Antibody variants against an actinomycete SDR family oxidoreductase

An aspartate in a loop stands out at this site, held in the starting model by heavy-chain side chains through both its carboxylate and its backbone. Beside it lies a helix with a mixed polar and nonpolar face. The target is a segment of an SDR family NAD(P)-dependent oxidoreductase from Actinomycetes, and the binder is an antibody Fv. All structures and outcomes here were computed, and none was measured in a laboratory.

Target: MSRTYLITGAASGIGKATATRLKAQGHTVIGADLGDADIVTDLATPEGRAHLVQRAGELSGGRLDAVIAGAGLAGFEPRA

Starting design: VH: EVQLQQPGPVLVKPGASVRMSCKASGYTFTKGYMNWVKQSHGKSLEWIGIIVPRSDLTKYNQKFKGKATLTVDTSSSTAYMELNSLTSEDSAVYYCTRNGAYEFYSYGLHYWGQGTSVTVSS VL: DVVLTQTPLSLPVNIGDQASISCKSTKSLVFGKGYNSLDWYLQKPGQSPQLLIYLASKRASGVPDRFSGSGSGTDFTLKISRVEAEDLGVYYCFQTLGPSTFGSGTKLEIK

Binder residues carry H: or L: for the heavy or light chain, numbered sequentially along each, and target residues have no prefix. The aspartate is D38, and the helix includes E47 through S60. The template is the best design at the time of each trial.

Trial 1 made H:Y105F in CDR-H3, where the tyrosine had no steady contact. With it in place, the target was predicted to be engaged about as well as by the template. The phenylalanine found no steady partner either, although the pose shifted and H:Y102 left V40 for D42 and T45. The hydroxyl seemed dispensable here, and the template was kept.

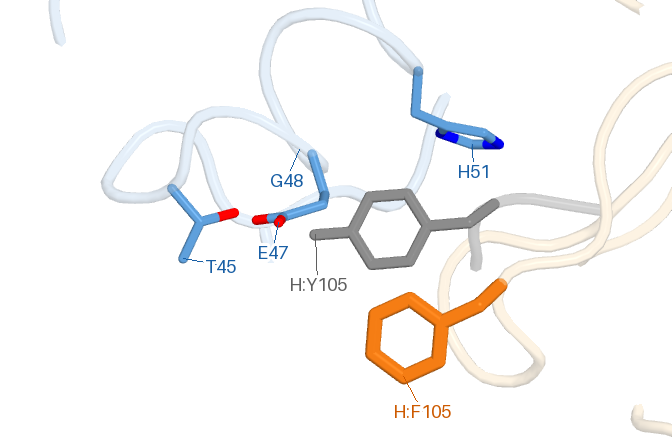
H:Y105F near T45, E47, G48 and H51, with the old side chain gray, the new one orange and target residues blue. Each close-up shows one of several predicted models, with close polar atoms joined by dashes; some don't hold up in repeat predictions, and the text doesn't count them.

Trial 2 combined H:G100D/L:P99G. The CDR-H3 glycine had grazed R55, and the CDR-L3 proline had rested on G61. Predicted affinity went up, and both changes entered the template. The backbone of H:D100 hydrogen-bonded to R55, and that of L:G99 to the backbone of G57. Replacing a rigid proline may have let CDR-L3 settle against the helix, but neither change was tested alone.

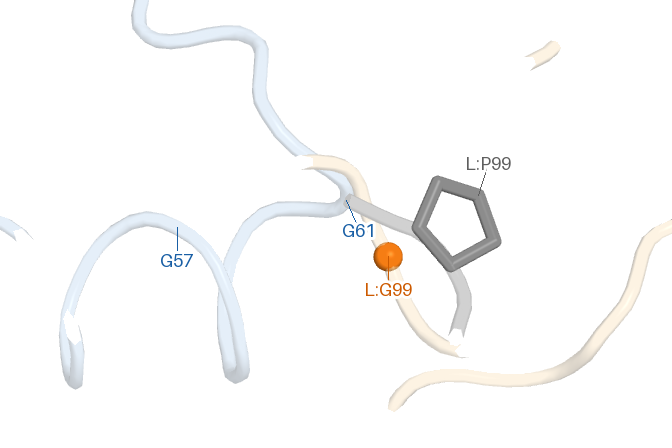
L:P99G with target G57 and G61.

Trial 3 made L:G98F, at a CDR-L3 glycine that had brushed G61 and G62. This variant was a stronger predicted binder and became the template. The ring touched G57, G61 and G62 only lightly, which hardly explains the gain. However, backbone hydrogen bonds appeared from L:T96 to Q54 and from H:S106 to R55, so the phenylalanine may have helped by steadying its loop.

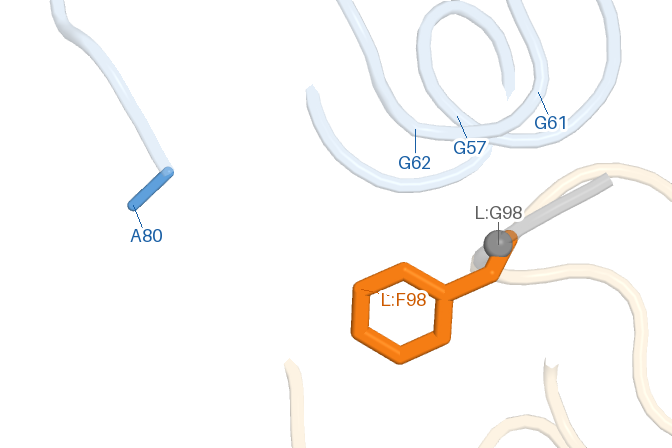
L:G98F with target G57, G61 and G62.

Trial 4 made H:Y102S. This CDR-H3 tyrosine had lain against D38 and V40 and hydrogen-bonded to the backbone of A37 and D38. Modelled binding stayed about where it was, and the template stood. The serine made no steady contact, so the tyrosine's interactions apparently added little.

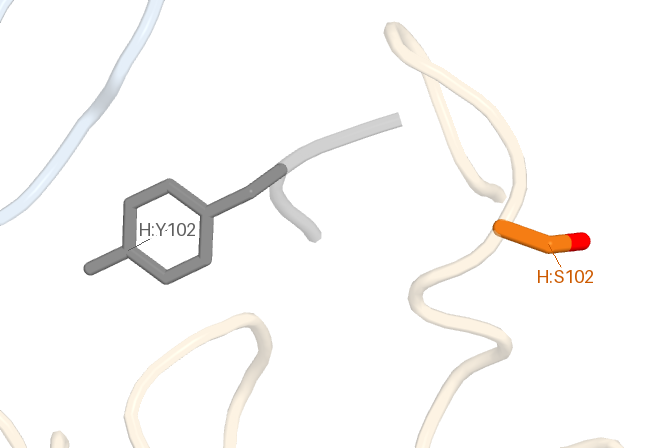
H:Y102S, with the old binder laid onto the new pose and no target residue close enough to draw.

Trial 5 paired H:N99W/H:S106K in CDR-H3. The asparagine had hydrogen-bonded to E58, and the serine backbone to R55. With these in place, predicted engagement was far worse than the template's. The tryptophan kept a bond to E58 and leaned on R55 and E58, but the lysine had no steady contact. The bonds from H:Y107 to H51 and from the L:T96 backbone to Q54 also vanished. Added bulk, or a positive charge near R55, may have unsettled the grip on the helix.

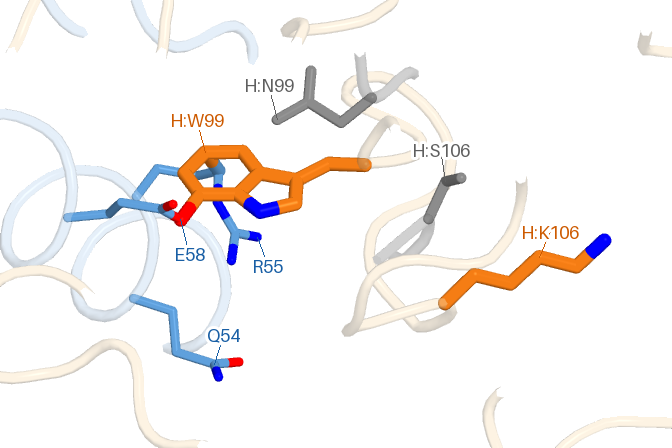
H:N99W/H:S106K with target Q54, R55 and E58.

Trial 6 made H:I50R/H:Y107Q/L:F31H. The CDR-H2 isoleucine had packed against E58 and L59, and the CDR-L1 phenylalanine against A50 and Q54. The CDR-H3 tyrosine had covered H51, Q54 and R55, with a hydrogen bond to H51. Predicted affinity fell sharply, and the variant could not be placed reliably on the target. Making all these packing residues more polar probably stripped cover from the helix, though their individual costs are unknown.

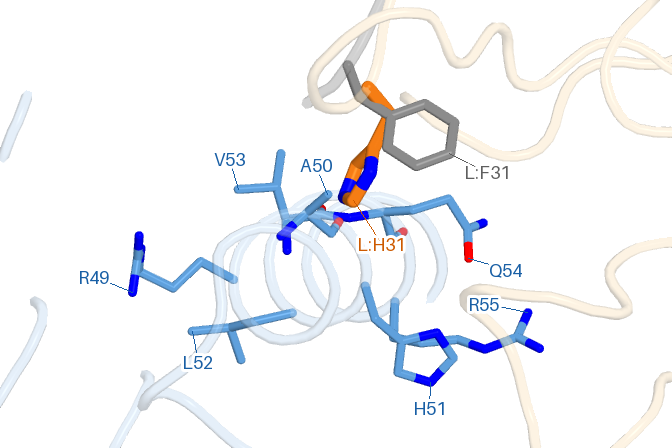
L:F31H laid onto the earlier pose, near target A50, V53 and Q54.

Trial 7 made H:Y105P. In the current template, this tyrosine lay against E47, G48 and H51. The variant was predicted to bind about equally well and was not adopted. The proline had no steady contact, and H:S106 and H:Y107 lost hydrogen bonds, but H:F104 moved onto E47, A50 and H51. The neighboring ring plausibly compensated.

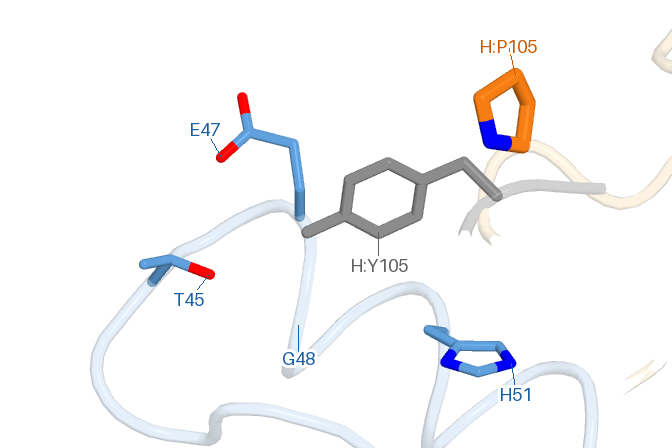
H:Y105P with target E47, G48 and H51.

Trial 8 combined H:L57N/H:Y107M/L:T96Y. The CDR-H2 leucine had packed against I30, D38 and L59, and H:Y107 still covered H51, Q54 and R55. The CDR-L3 threonine had bonded to Q54 through side chain and backbone, and touched E58. Modelled binding got worse. The asparagine traded packing for hydrogen bonds to D38 and the V29 backbone, and the methionine lost H51. The new tyrosine lay against Q54 and E58 but kept only the backbone bond. Any of these losses could have outweighed the new polar contacts.

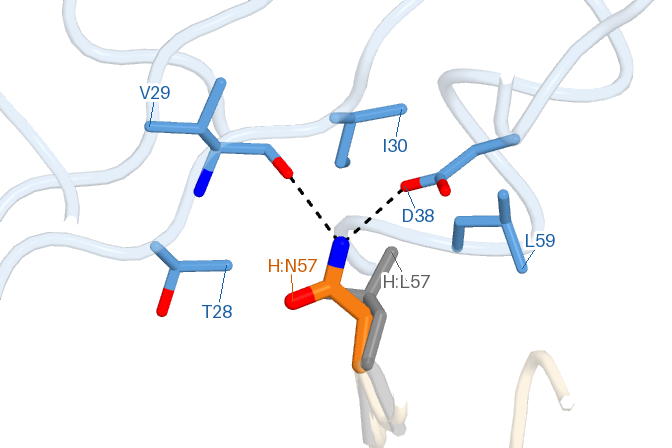
H:L57N with target V29, I30, D38 and L59.

Trial 9 made H:D100E/L:S37E. The aspartate now only grazed R55, and the CDR-L1 serine only grazed Q54. With the glutamates in place, the target was predicted to be engaged far less well, and no dependable pose emerged. Such light contacts do not explain the drop, though longer charged side chains may have fitted poorly beneath the loops.

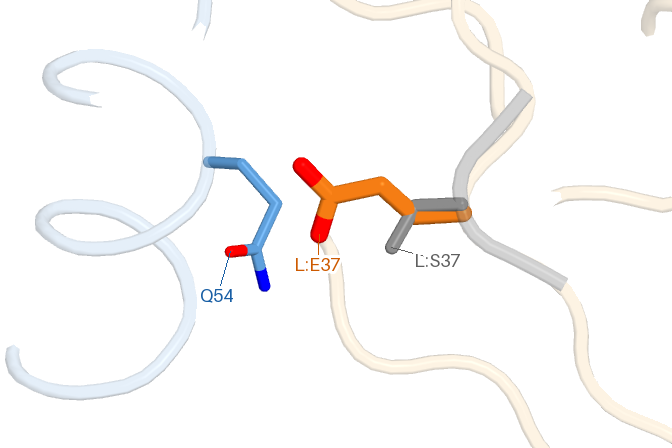
L:S37E laid onto the earlier pose, beside target Q54.

Trial 10 made H:L57V, shortening the leucine that packed against I30, D38 and L59. Predicted affinity was essentially unchanged, so the leucine stayed. The valine only skimmed T28, V29, I30 and D38, suggesting that close packing here was not essential.

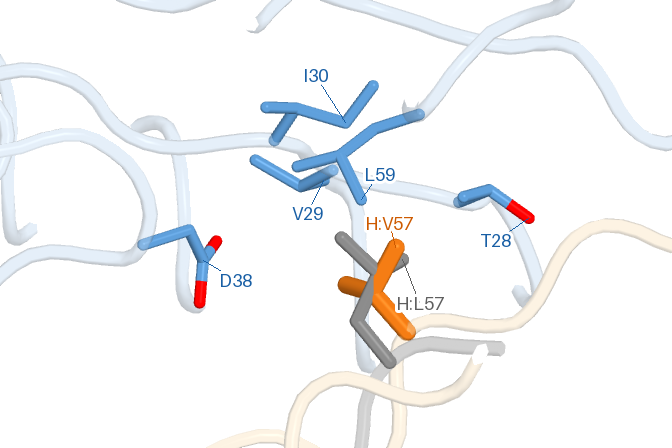
H:L57V with target T28, V29, I30, D38 and L59.

Trial 11 made H:V52F/H:Y102W/L:S100R. The CDR-H2 valine had sat against D38 and L59, H:Y102 had contacted A37, D38 and V40, and the CDR-L3 serine had brushed E58. This was a much weaker predicted binder, without a reliable pose. Every change added bulk, so crowding is a reasonable guess, perhaps where the valine had fitted.

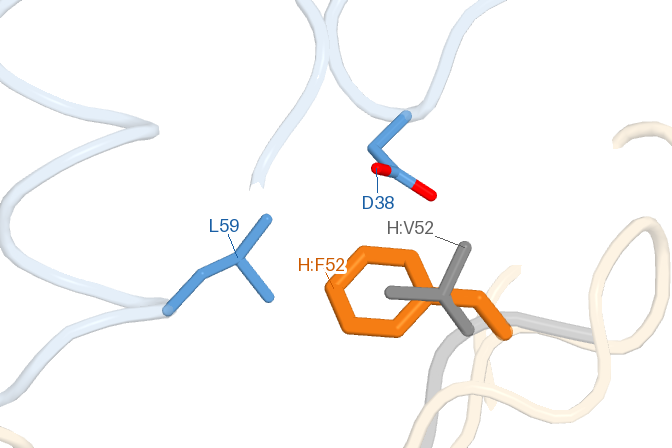
H:V52F laid onto the earlier pose, with target D38 and L59.

Trial 12 paired H:Y105P/L:L97I. The tyrosine had lain against E47, G48 and H51, and the CDR-L3 leucine against V53 and Q54. Modelled binding held roughly steady, and the template was retained. CDR-H3 rearranged as in trial 7, while the isoleucine kept Q54 and gave up V53. Comparing the two trials suggests that the V53 contact mattered little.

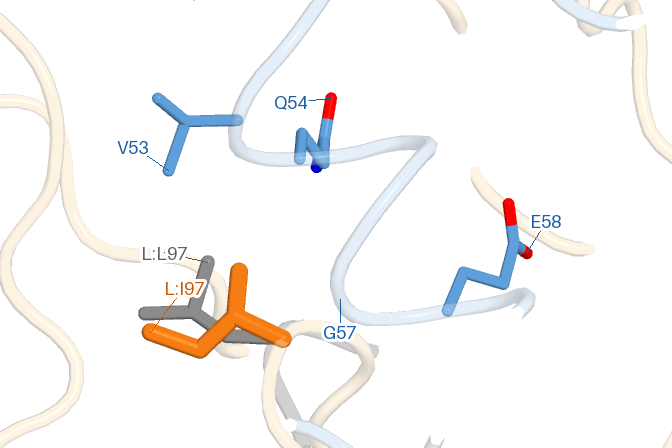
L:L97I with target V53, Q54, G57 and E58.

Trial 13 made H:Y102G/L:F98G. The tyrosine had contacted A37, D38 and V40, and the phenylalanine had skimmed G57, G61 and G62. With both glycines in place, predicted engagement was far worse. H:G102 had no steady contact, L:G98 just brushed G61, and L:T96 lost its backbone bond to Q54. Trials 3 and 4 point toward the missing phenylalanine, although glycine may also have loosened CDR-H3 in a way serine did not.

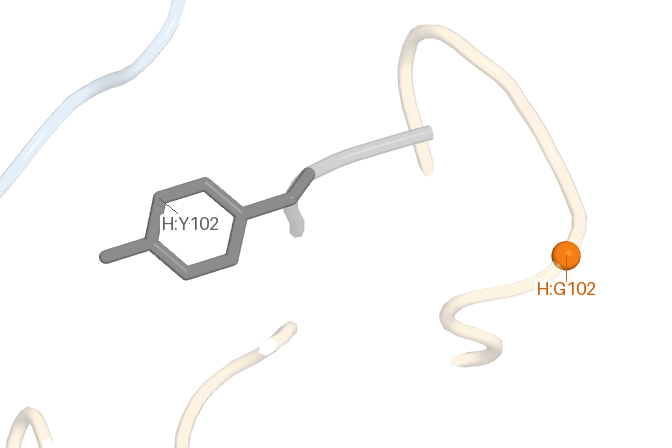
H:Y102G, with the old binder laid onto the new pose and no target residue within drawing range.

Trial 14 combined H:F104G/L:G99R. The CDR-H3 phenylalanine had packed against V40 and T41, and the glycine had made the backbone bond with G57. Predicted affinity went down. H:G104 only grazed H51, while the arginine rested on G61 without the G57 bond, as the original proline had. H:I50 and H:K59 also lost their packing against L59. A side chain at L:99 may have held the loop off the helix, but this change was not isolated.

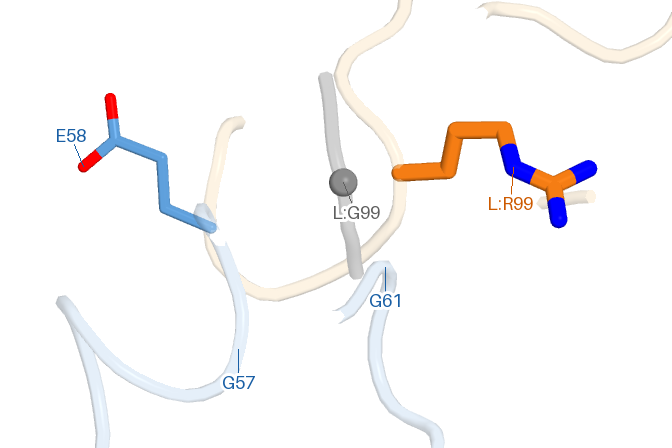
L:G99R with target G57, E58 and G61.

Trial 15 made H:K59L/H:Y102N/H:F104P. The CDR-H2 lysine had packed against L59 and S60 and bonded to the S60 backbone. The tyrosine had contacted A37, D38 and V40, and the phenylalanine V40 and T41. This variant was a stronger predicted binder and became the template. H:L59 kept the packing without the hydrogen bond, neither H:N102 nor H:P104 made steady contact, and framework residue L:D1 gained a salt bridge with R63. Leucine may have suited the target's own leucine, or proline may have stiffened CDR-H3, but the credit cannot be divided.

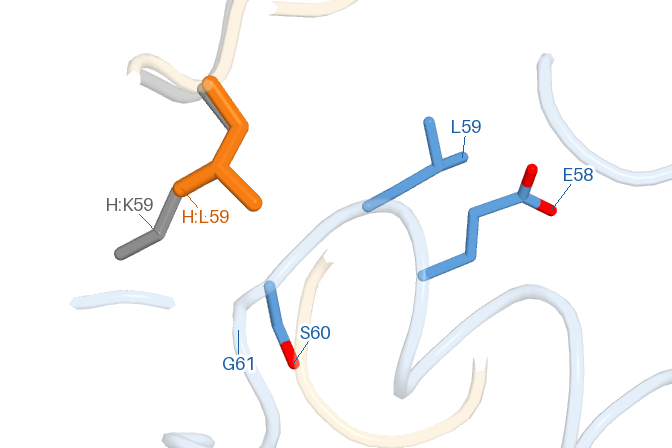
H:K59L with target E58, L59, S60 and G61.

That variant was the best overall, carrying H:K59L/H:G100D/H:Y102N/H:F104P/L:G98F/L:P99G. Its interface was modelled with confidence, and its predicted binding was far better than that of the starting design.

Final design: VH: EVQLQQPGPVLVKPGASVRMSCKASGYTFTKGYMNWVKQSHGKSLEWIGIIVPRSDLTLYNQKFKGKATLTVDTSSSTAYMELNSLTSEDSAVYYCTRNDANEPYSYGLHYWGQGTSVTVSS VL: DVVLTQTPLSLPVNIGDQASISCKSTKSLVFGKGYNSLDWYLQKPGQSPQLLIYLASKRASGVPDRFSGSGSGTDFTLKISRVEAEDLGVYYCFQTLFGSTFGSGTKLEIK

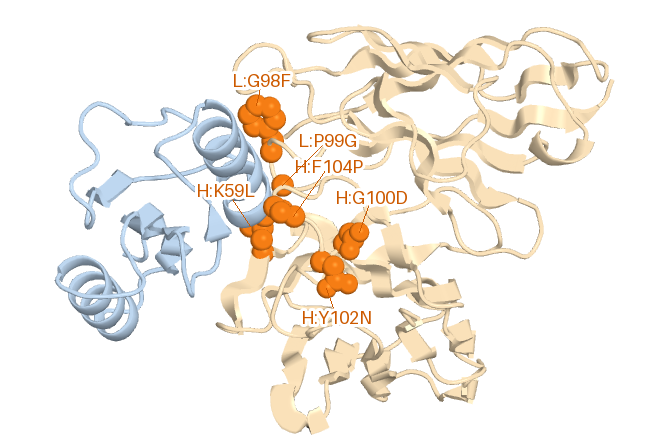
The final complex, with the target pale blue, the binder pale orange and side chains that differ from the start as orange spheres.

The predictions favor a binder that holds both the D38 loop and the helix. At the loop, H:R54 formed salt bridges with D36 and D38, while H:S55 and H:Y33 hydrogen-bonded to D38, though none of these was varied. Target L59 was best served by the aliphatic H:I50, H:V52, H:L57 and H:L59, with valine tolerated at H:57. Along the helix, the favored arrangement had aromatic H:Y107 and L:F31 over A50, H51 and Q54, L:T96 bonded to Q54, and the H:S106 backbone bonded to R55. At the helix end, the models favored phenylalanine at L:98, the only gain traced to a single change, and glycine at L:99 against G57.

H:102, H:104 and H:105 gave up their aromatic side chains in some variants without predicted cost. The models disfavored combinations that made the helix-covering residues more polar, removed L:F98 or L:G99, or put larger or charged side chains at H:50, H:52, H:99, H:100, H:106, L:37 or L:100. These warnings rest on grouped changes, so none is established for a single position.